# Exploring a nanobody's interface with FliT

The target is the flagellar protein FliT from Aliamphritea, possibly just one domain of it: MIDALRKILQLSEQILEAAEAQNWQAVETLQQQRELASEETKLTDVPQDKDTSLQAEDLIRHISQIDEKSLVLIEANRQELIKEKLQSNKRNKMARAYQNQPKY

The starting binder is a 119-residue nanobody: EVQLQESGGGLVQAGGSLRLSCAASGRTSILKAMGWFRQAPGKEREFVAEIFLGIGVTYYADSVKGRFTISRDNAKNTVYLQMNSLKPEDTAVYYCAARDGFFSRYDYWGQGTQVTVSS

The two are predicted to dock like this:
């Protein structure tokens, strides 16, 4: 369990770094790798000893915090792409209207 | 096979409170986390809250932090979402979801329960 969670943490950190660098292809590839690592946790049980439980708790909290940051950046990029598409549509509509009106 | 059943949705005034429940049945021992998602009309489904089973770690979307609390009754295989200080923008269908890896996809979903917050 701990080794799988550390692998997930490393991938989550790499996803955040890629999102900060606006490398969206790397984000997609790393998300696929993280999903494979997450599949490894399906066979693990919650640890019984206190030290392992505390390590797992710290890893889970850290992964979740990184994921929140990554999601903010990923969603901001998605919204920016939507905005640029709408602005491009507005420019095309305005250009057609300008072509149909006499110049002052 | 895991089955999830939500309950507790309804109509509530802004500023009010509501408590959702999700009862899990079937092979519930395989579950690593349970959580809540919501979907407003015309919007994408969004994460609300999650609890990691056994460890008890919770996580919340920023939009609900301080207002919503996720908890679990281990004896009943039931997860709760206490929703306080409700706003009209909290209006959505709320879905219970579960996953059998700690950060795997959520593969198990309930049918959803409507929450409507009037202004």
């Amino acid at each position: 369990m701990i080794d799988a969670l550390r692998k997930i943490l490393q991938l989550s950190e790499q996803i955040l770094e890629a999102a900060e660098a606006q490398n969206w292809q790397a984000v997609e590839t790393l998300q696929q790798q993280r999903e494979l690592a997450s599949e490894e946790t399906k066979l693990t049980d919650v640890p019984q000893d206190k030290d392992t439980s505390l390590q797992a708790e710290d890893l889970i909290r850290h992964i979740s915090q990184i994921d929140e940051k990554s999601l903010v950046l990923i969603e901001a990029n998605r919204q920016e792409l939507i905005k640029e598409k709408l602005q491009s549509n507005k420019r095309n509509k305005m250009a057609r209207a300008y072509q149909n009106q006499p110049k002052y | 096979e895991v089955q999830l059943q939500e309950s507790g949705g309804g109509l509530v005034q802004a500023g009010g409170s509501l408590r959702l429940s999700c009862a899990a049945s079937g092979r519930t021992s395989i579950l690593k986390a349970m959580g809540w998602f919501r979907q407003a009309p015309g919007k994408e489904r969004e994460f609300v809250a999650e609890i990691f089973l056994g460890i008890g770690v919770t996580y919340y979307a920023d939009s609900v932090k301080g207002r919503f609390t996720i908890s679990r009754d281990n004896a009943k295989n039931t997860v709760y979402l206490q929703m306080n200080s409700l706003k009209p923008e909290d209006t959505a269908v709320y879905y219970c979801a579960a996953r059998d890896g700690f950060f795997s996809r959520y593969d198990y979903w309930g049918q959803g329960t409507q929450v409507t917050v009037s202004s």

The site is mostly helical. It includes the target's nonpolar Leu5, Ile8, Ile60 and Ile63, its charged Glu35, Lys42, Glu57 and Glu68, and loop residues Met1, Thr44 and Val46.

All structures and binding outcomes here are computed, and none is measured. Each trial mutates the best design so far and is compared with it. Numbering is sequential along each chain, with no antibody scheme.

## Trial 1: F52I

Phe52, in CDR2, rests against target Ile60. What happens with a branched side chain?

Prediction: F52I is expected to hurt, and no reliable pose emerges. Both residues are hydrophobic, so shape probably matters. Phe52 stays.

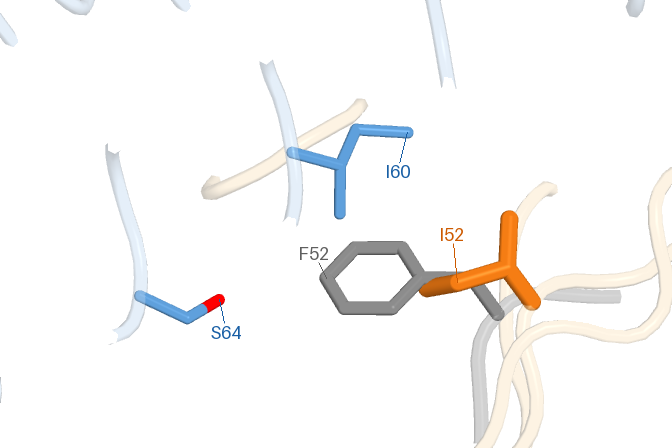
F52I near target Ile60 and Ser64, with the old side chain gray, the new one orange and target residues blue. The close-ups each come from a single predicted structure, whose polar contacts are dashed; the discussion ignores those that don't recur across predictions.

## Trial 2: S104D

Ser104, in CDR3, only grazes target Glu35 and Ser38. How does aspartate fare?

Prediction: The calculation strongly disfavors S104D and cannot place the binder confidently. Repulsion from target Glu35 is a plausible cause. Ser104 stays.

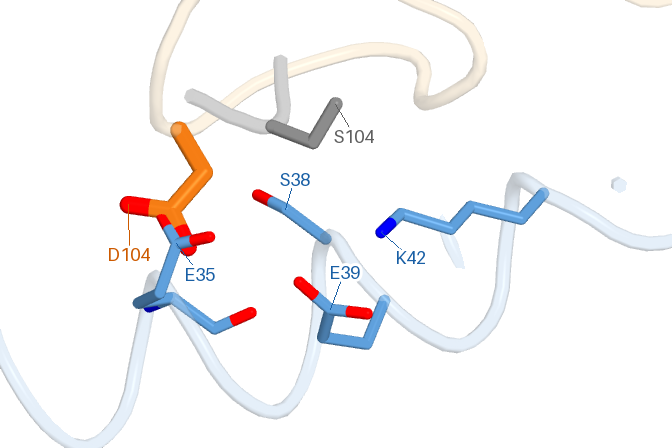
S104D overlaid on the earlier pose, near target Glu35, Ser38 and Glu39.

## Trial 3: I55L

Ile55, in CDR2, lies against target Glu57. Does moving its branch point matter?

Prediction: I55L is expected to help and is carried forward. Leucine keeps that contact and reaches target Val46, perhaps fitting this nonpolar spot a little differently.

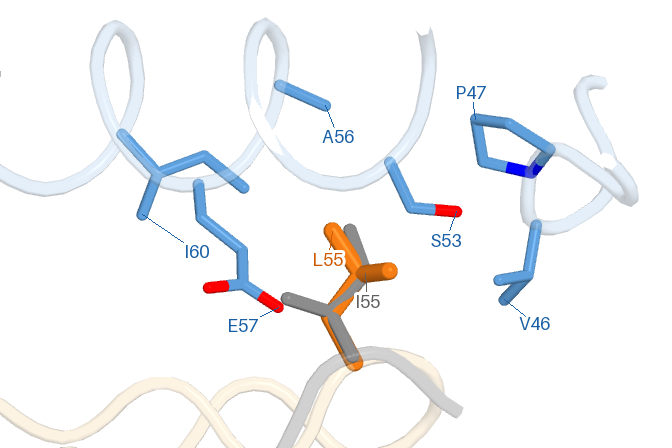
I55L near target Val46, Ala56 and Glu57.

## Trial 4: V57Y

Val57, in CDR2, nestles against target Glu57, Ile60 and Arg61. What does tyrosine do here?

Prediction: V57Y is predicted to bind far more weakly, with no dependable pose. The ring may be too bulky beside the helix. Val57 stays.

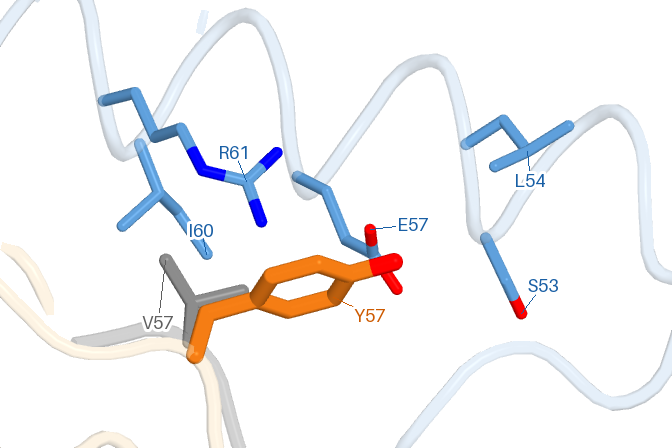
V57Y overlaid on the earlier pose, near target Glu57, Ile60 and Arg61.

## Trial 5: F102D

Phe102, in CDR3, contacts target Met1, Leu5, Thr41 and Ile60, and its backbone hydrogen-bonds to Thr41. How does an acid compare?

Prediction: F102D is expected to hurt badly, leaving the pose uncertain. Burying a charge in this largely nonpolar patch is probably costly. The mutation is dropped.

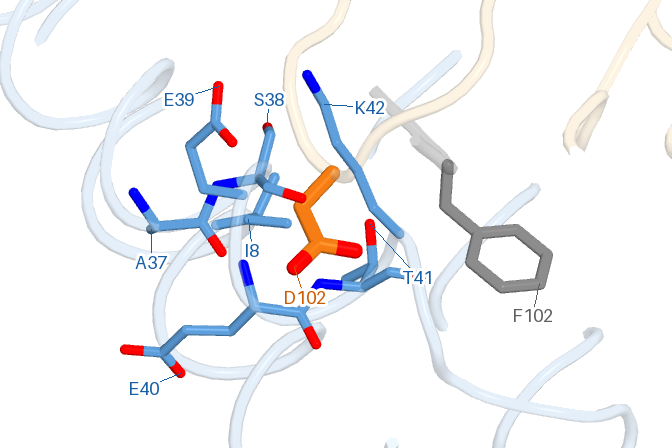
F102D overlaid on the earlier pose, near target Ile8, Ser38 and Thr41.

## Trial 6: L55V

Leu55 touches target Val46 and Glu57. What if it is shortened to valine?

Prediction: The calculation finds little difference, so Leu55 stays. Valine merely brushes target Val46 and Ile60, which suggests that added contact alone does not explain leucine's earlier gain.

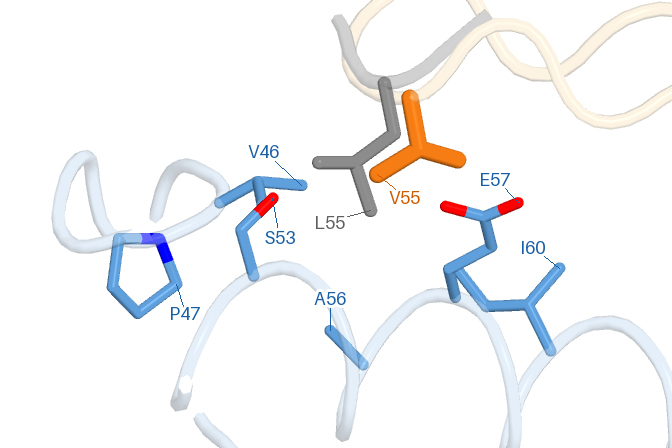
L55V near target Val46, Glu57 and Ile60.

## Trial 7: K32L

Lys32, in CDR1, leans on target Lys42 and hydrogen-bonds to the backbone of target Thr44. What does leucine change?

Prediction: K32L is strongly disfavored, and no convincing pose appears. Leucine's side chain cannot donate a hydrogen bond, a likely reason. Lys32 stays.

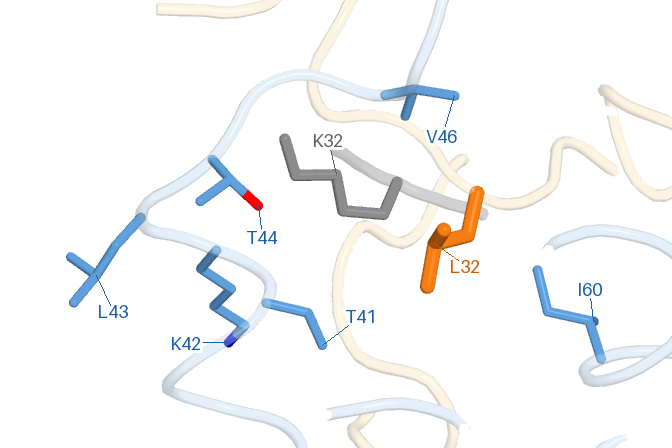
K32L near target Thr41, Lys42 and Thr44.

## Trial 8: F52H

Phe52 meets target Ile60. How does histidine compare?

Prediction: Binding is expected to be about the same, and Phe52 stays. Histidine keeps the contact, although binder Arg105 stops resting against target Glu35. Given isoleucine's result, a flat ring seems to matter more here than hydrophobicity.

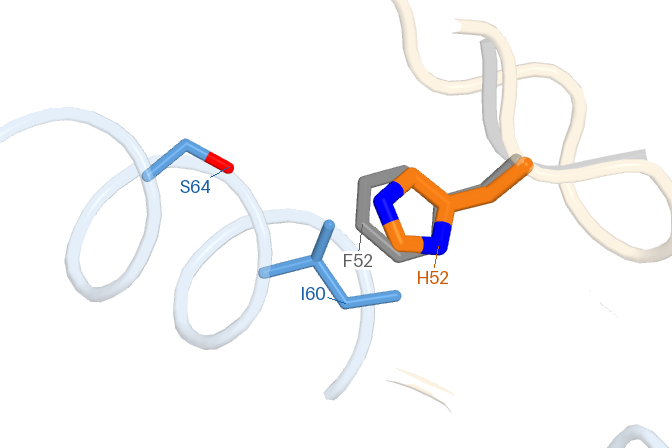
F52H near target Ile60 and Ser64.

## Trial 9: V57R

Val57 sits against target Glu57, Ile60 and Arg61. What about a long, positive side chain?

Prediction: V57R is expected to hurt greatly and yields no trustworthy pose. Arginine could pair with target Glu57, but crowding, as with tyrosine, or repulsion from target Arg61 may dominate. Val57 stays.

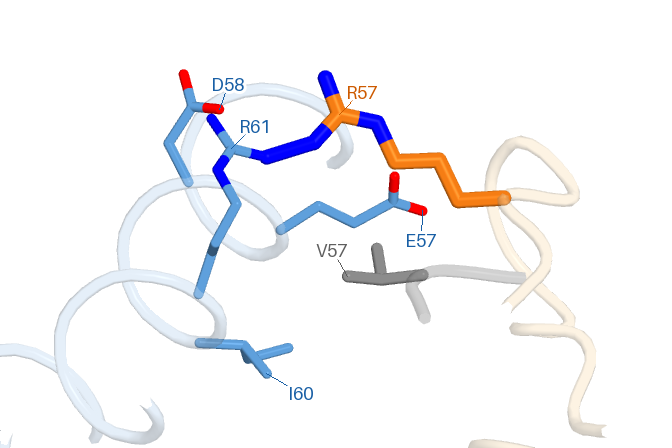
V57R near target Glu57, Ile60 and Arg61.

## Trial 10: F103H

Phe103, in CDR3, contacts target Leu5, Ile8, Ile60 and Ile63, while its backbone hydrogen-bonds to target Arg34 and Ser38. How does histidine fare here?

Prediction: F103H is predicted to bind much more weakly, without a settled pose. A smaller, polar ring probably suits this hydrophobic cluster poorly. Phe103 stays.

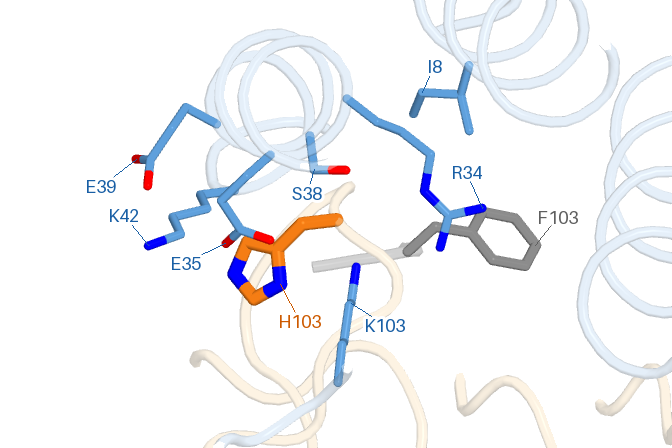
F103H overlaid on the earlier pose, near target Ile8, Arg34 and Ser38.

## Trial 11: Y59N

Tyr59, in CDR2, lies along target Ser64, Gln65 and Glu68, hydrogen-bonding to Glu68. What does asparagine do?

Prediction: The calculation favors Y59N, which is carried forward. Asparagine trades those contacts for a hydrogen bond to target Ser64, and binder Arg105 no longer rests against target Glu35. A compact amide may suit this polar surface better.

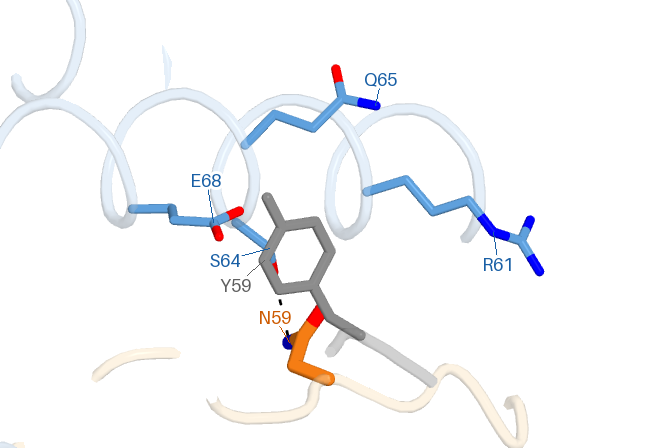
Y59N near target Ser64, Gln65 and Glu68.

## Trial 12: G54F

Gly54, in CDR2, just skims target Val46. What follows from adding a phenyl ring?

Prediction: G54F is expected to hurt severely, and the binder's placement becomes unreliable. The ring may clash, or the loop may need glycine's backbone freedom. Gly54 stays.

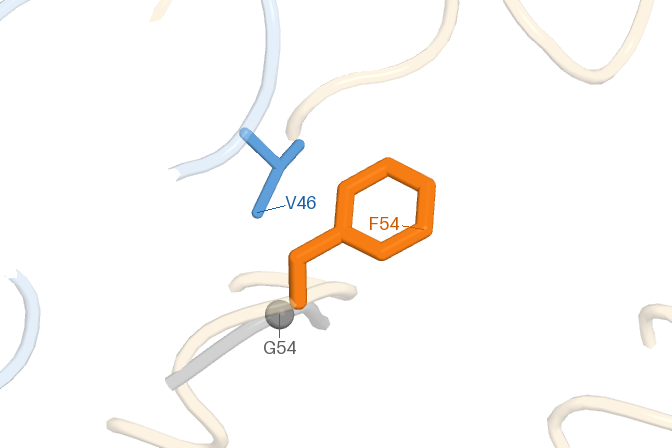
G54F beside target Val46.

## Trial 13: K32H

Lys32 hydrogen-bonds to the backbone of target Lys42 and Thr44. How does histidine behave in its place?

Prediction: K32H is strongly disfavored, so Lys32 stays. Histidine touches target Lys42 without those bonds. The pose shifts, rearranging CDR2's contacts and breaking the salt bridge from binder Glu44 to target Arg78. Lysine's reach and charged tip probably both matter.

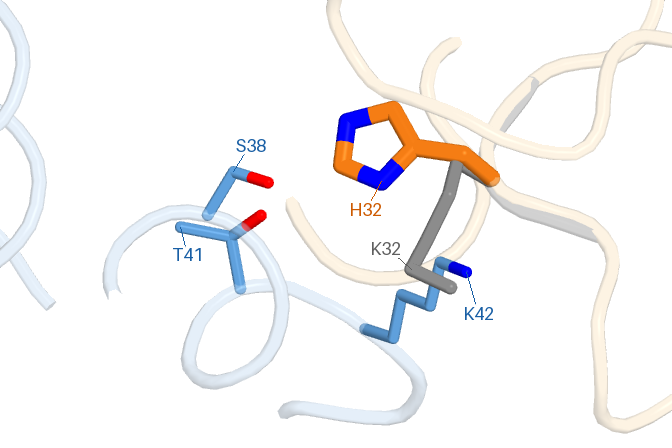
K32H near target Ser38, Thr41 and Lys42, with the old binder overlaid on the new pose.

## Trial 14: F102M

Phe102 now contacts target Leu5, Thr41 and Ile60, with its backbone hydrogen-bonding to target Ser38 and Thr41. What does methionine change?

Prediction: F102M is predicted to bind more tightly and is carried forward. Methionine keeps the side-chain contacts and adds target Met1, while only the bond to Thr41 remains. Unlike aspartate it is nonpolar, and its flexibility may improve the fit.

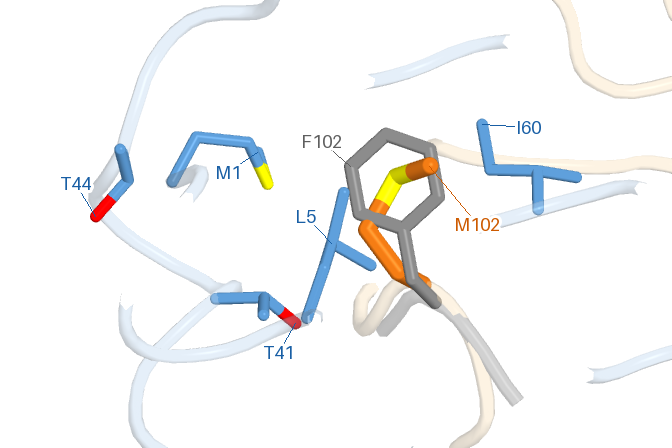
F102M near target Met1, Leu5, Thr41 and Ile60.

## Trial 15: L55I

Leu55 now touches target Val46, Ala56 and Glu57. How does the original isoleucine compare in this setting?

Prediction: Little change is expected, and Leu55 stays. Isoleucine makes the same contacts plus one with target Ile60. Leucine's earlier advantage may depend on the surrounding design.

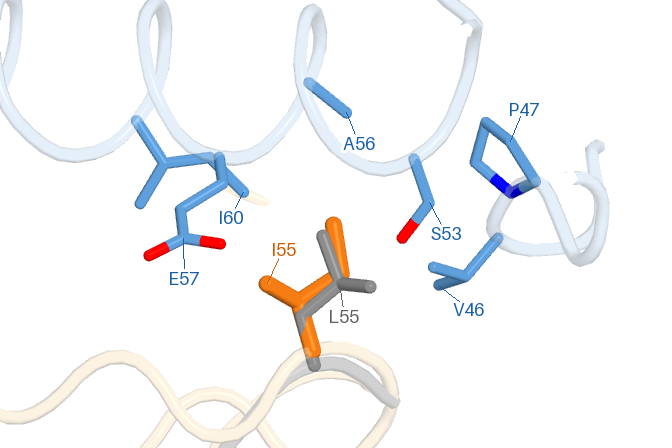
L55I near target Val46, Ala56, Glu57 and Ile60.

## Trial 16: V57Y

Val57 now contacts target Glu57 and Ile60. What does tyrosine do with Asn59 and Met102 present?

Prediction: The calculation again strongly disfavors V57Y and finds no credible pose. Space here still appears limited. Val57 stays.

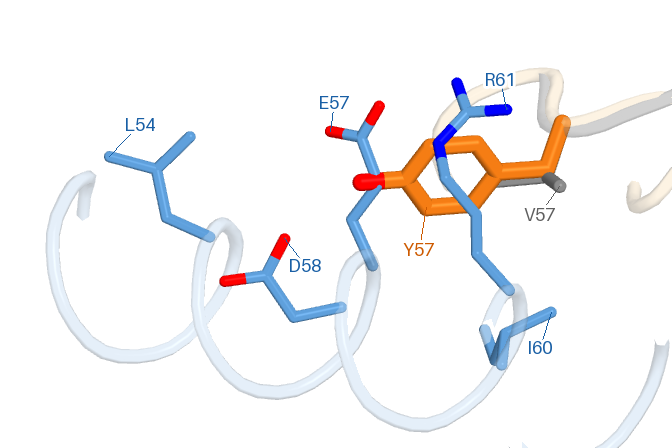
V57Y overlaid on the earlier pose, near target Glu57, Ile60 and Arg61.

## Trial 17: R105K

Arg105, in CDR3, hydrogen-bonds through its backbone to target Glu35. Does switching to lysine matter?

Prediction: R105K is expected to be roughly neutral, so Arg105 stays. Lysine preserves both the backbone bond and the positive charge, probably making it a close substitute.

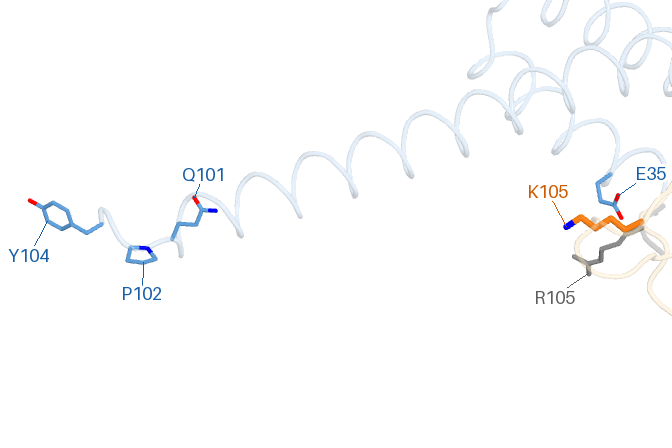
R105K near target Glu35 and Tyr104.

## Trial 18: R105S

Arg105's link to target Glu35 runs through its backbone. What happens with serine?

Prediction: R105S is predicted to bind far more weakly and is dropped. Serine makes no lasting target contact and the pose shifts. Binder Lys32 loses its bond to target Thr44, and binder Glu44 its salt bridge to target Arg78. The backbone bond alone doesn't explain this, but a long, positive side chain may help position the loop.

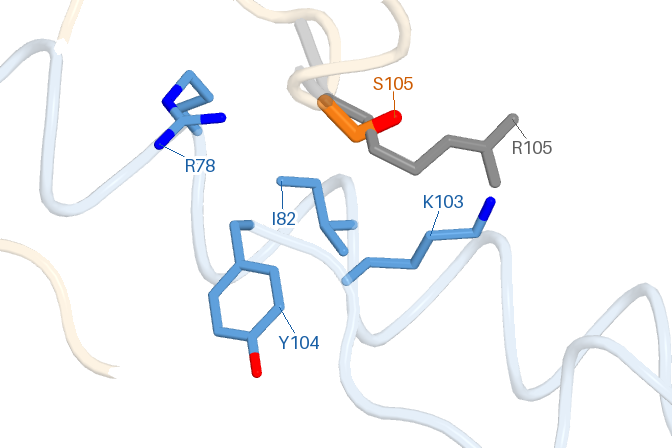
R105S near target Arg78, Lys103 and Tyr104, with the old binder overlaid on the new pose.

## Trial 19: D100L

Asp100, in CDR3, touches target Lys42 and forms a salt bridge with it. How does leucine compare?

Prediction: The calculation rates them about equally, and Asp100 stays. Leucine still touches target Lys42, while binder Phe37 gains contact with target Tyr104 and binder Leu55 with target Ser53. These gains may offset the lost salt bridge.

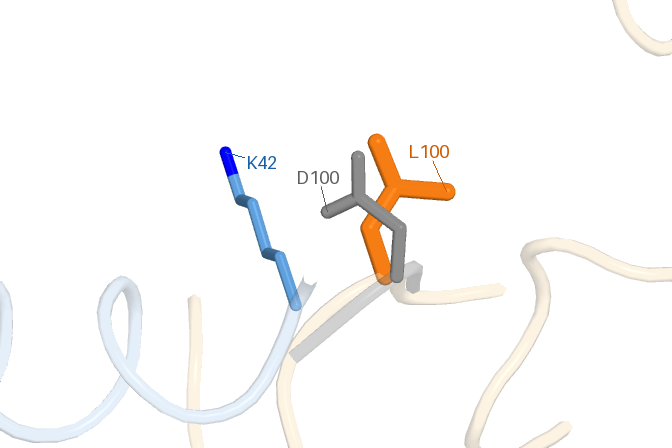
D100L beside target Lys42.

## The resulting design

The best design carries I55L, Y59N and F102M. It has a confidently modelled interface and is predicted to bind far more tightly than the starting nanobody.

Its sequence is: EVQLQESGGGLVQAGGSLRLSCAASGRTSILKAMGWFRQAPGKEREFVAEIFLGLGVTNYADSVKGRFTISRDNAKNTVYLQMNSLKPEDTAVYYCAARDGMFSRYDYWGQGTQVTVSS

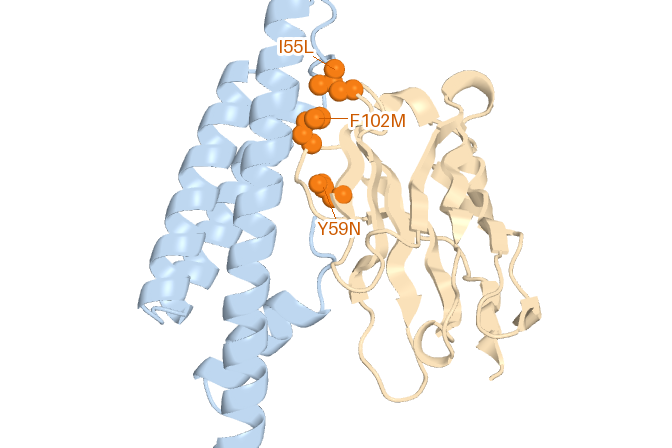
The final complex, with the target pale blue, the binder pale orange and side chains that differ from the start as orange spheres.

## What FliT wants from a binder

The predictions favor a hydrophobic CDR3 tip, with Met102 and Phe103 covering the patch around target Leu5 and Ile60. They also favor Lys32 reaching the target backbone from Thr41 to Thr44, and arginine or lysine at binder position 105.

In CDR2, the predicted preferences are a flat ring at 52, glycine at 54, compact valine at 57 and asparagine at 59, bonding to target Ser64. Position 55 accepts several aliphatic residues, and CDR3 position 100 tolerates leucine in place of its salt bridge. The framework salt bridges, from Glu44 to target Arg78 and Lys65 to target Glu68, persist but are untested by mutation.

The calculations advise against bulk at binder positions 54 and 57, aspartate at 102 or 104, histidine at 103, leucine or histidine at 32, isoleucine at 52 and serine at 105.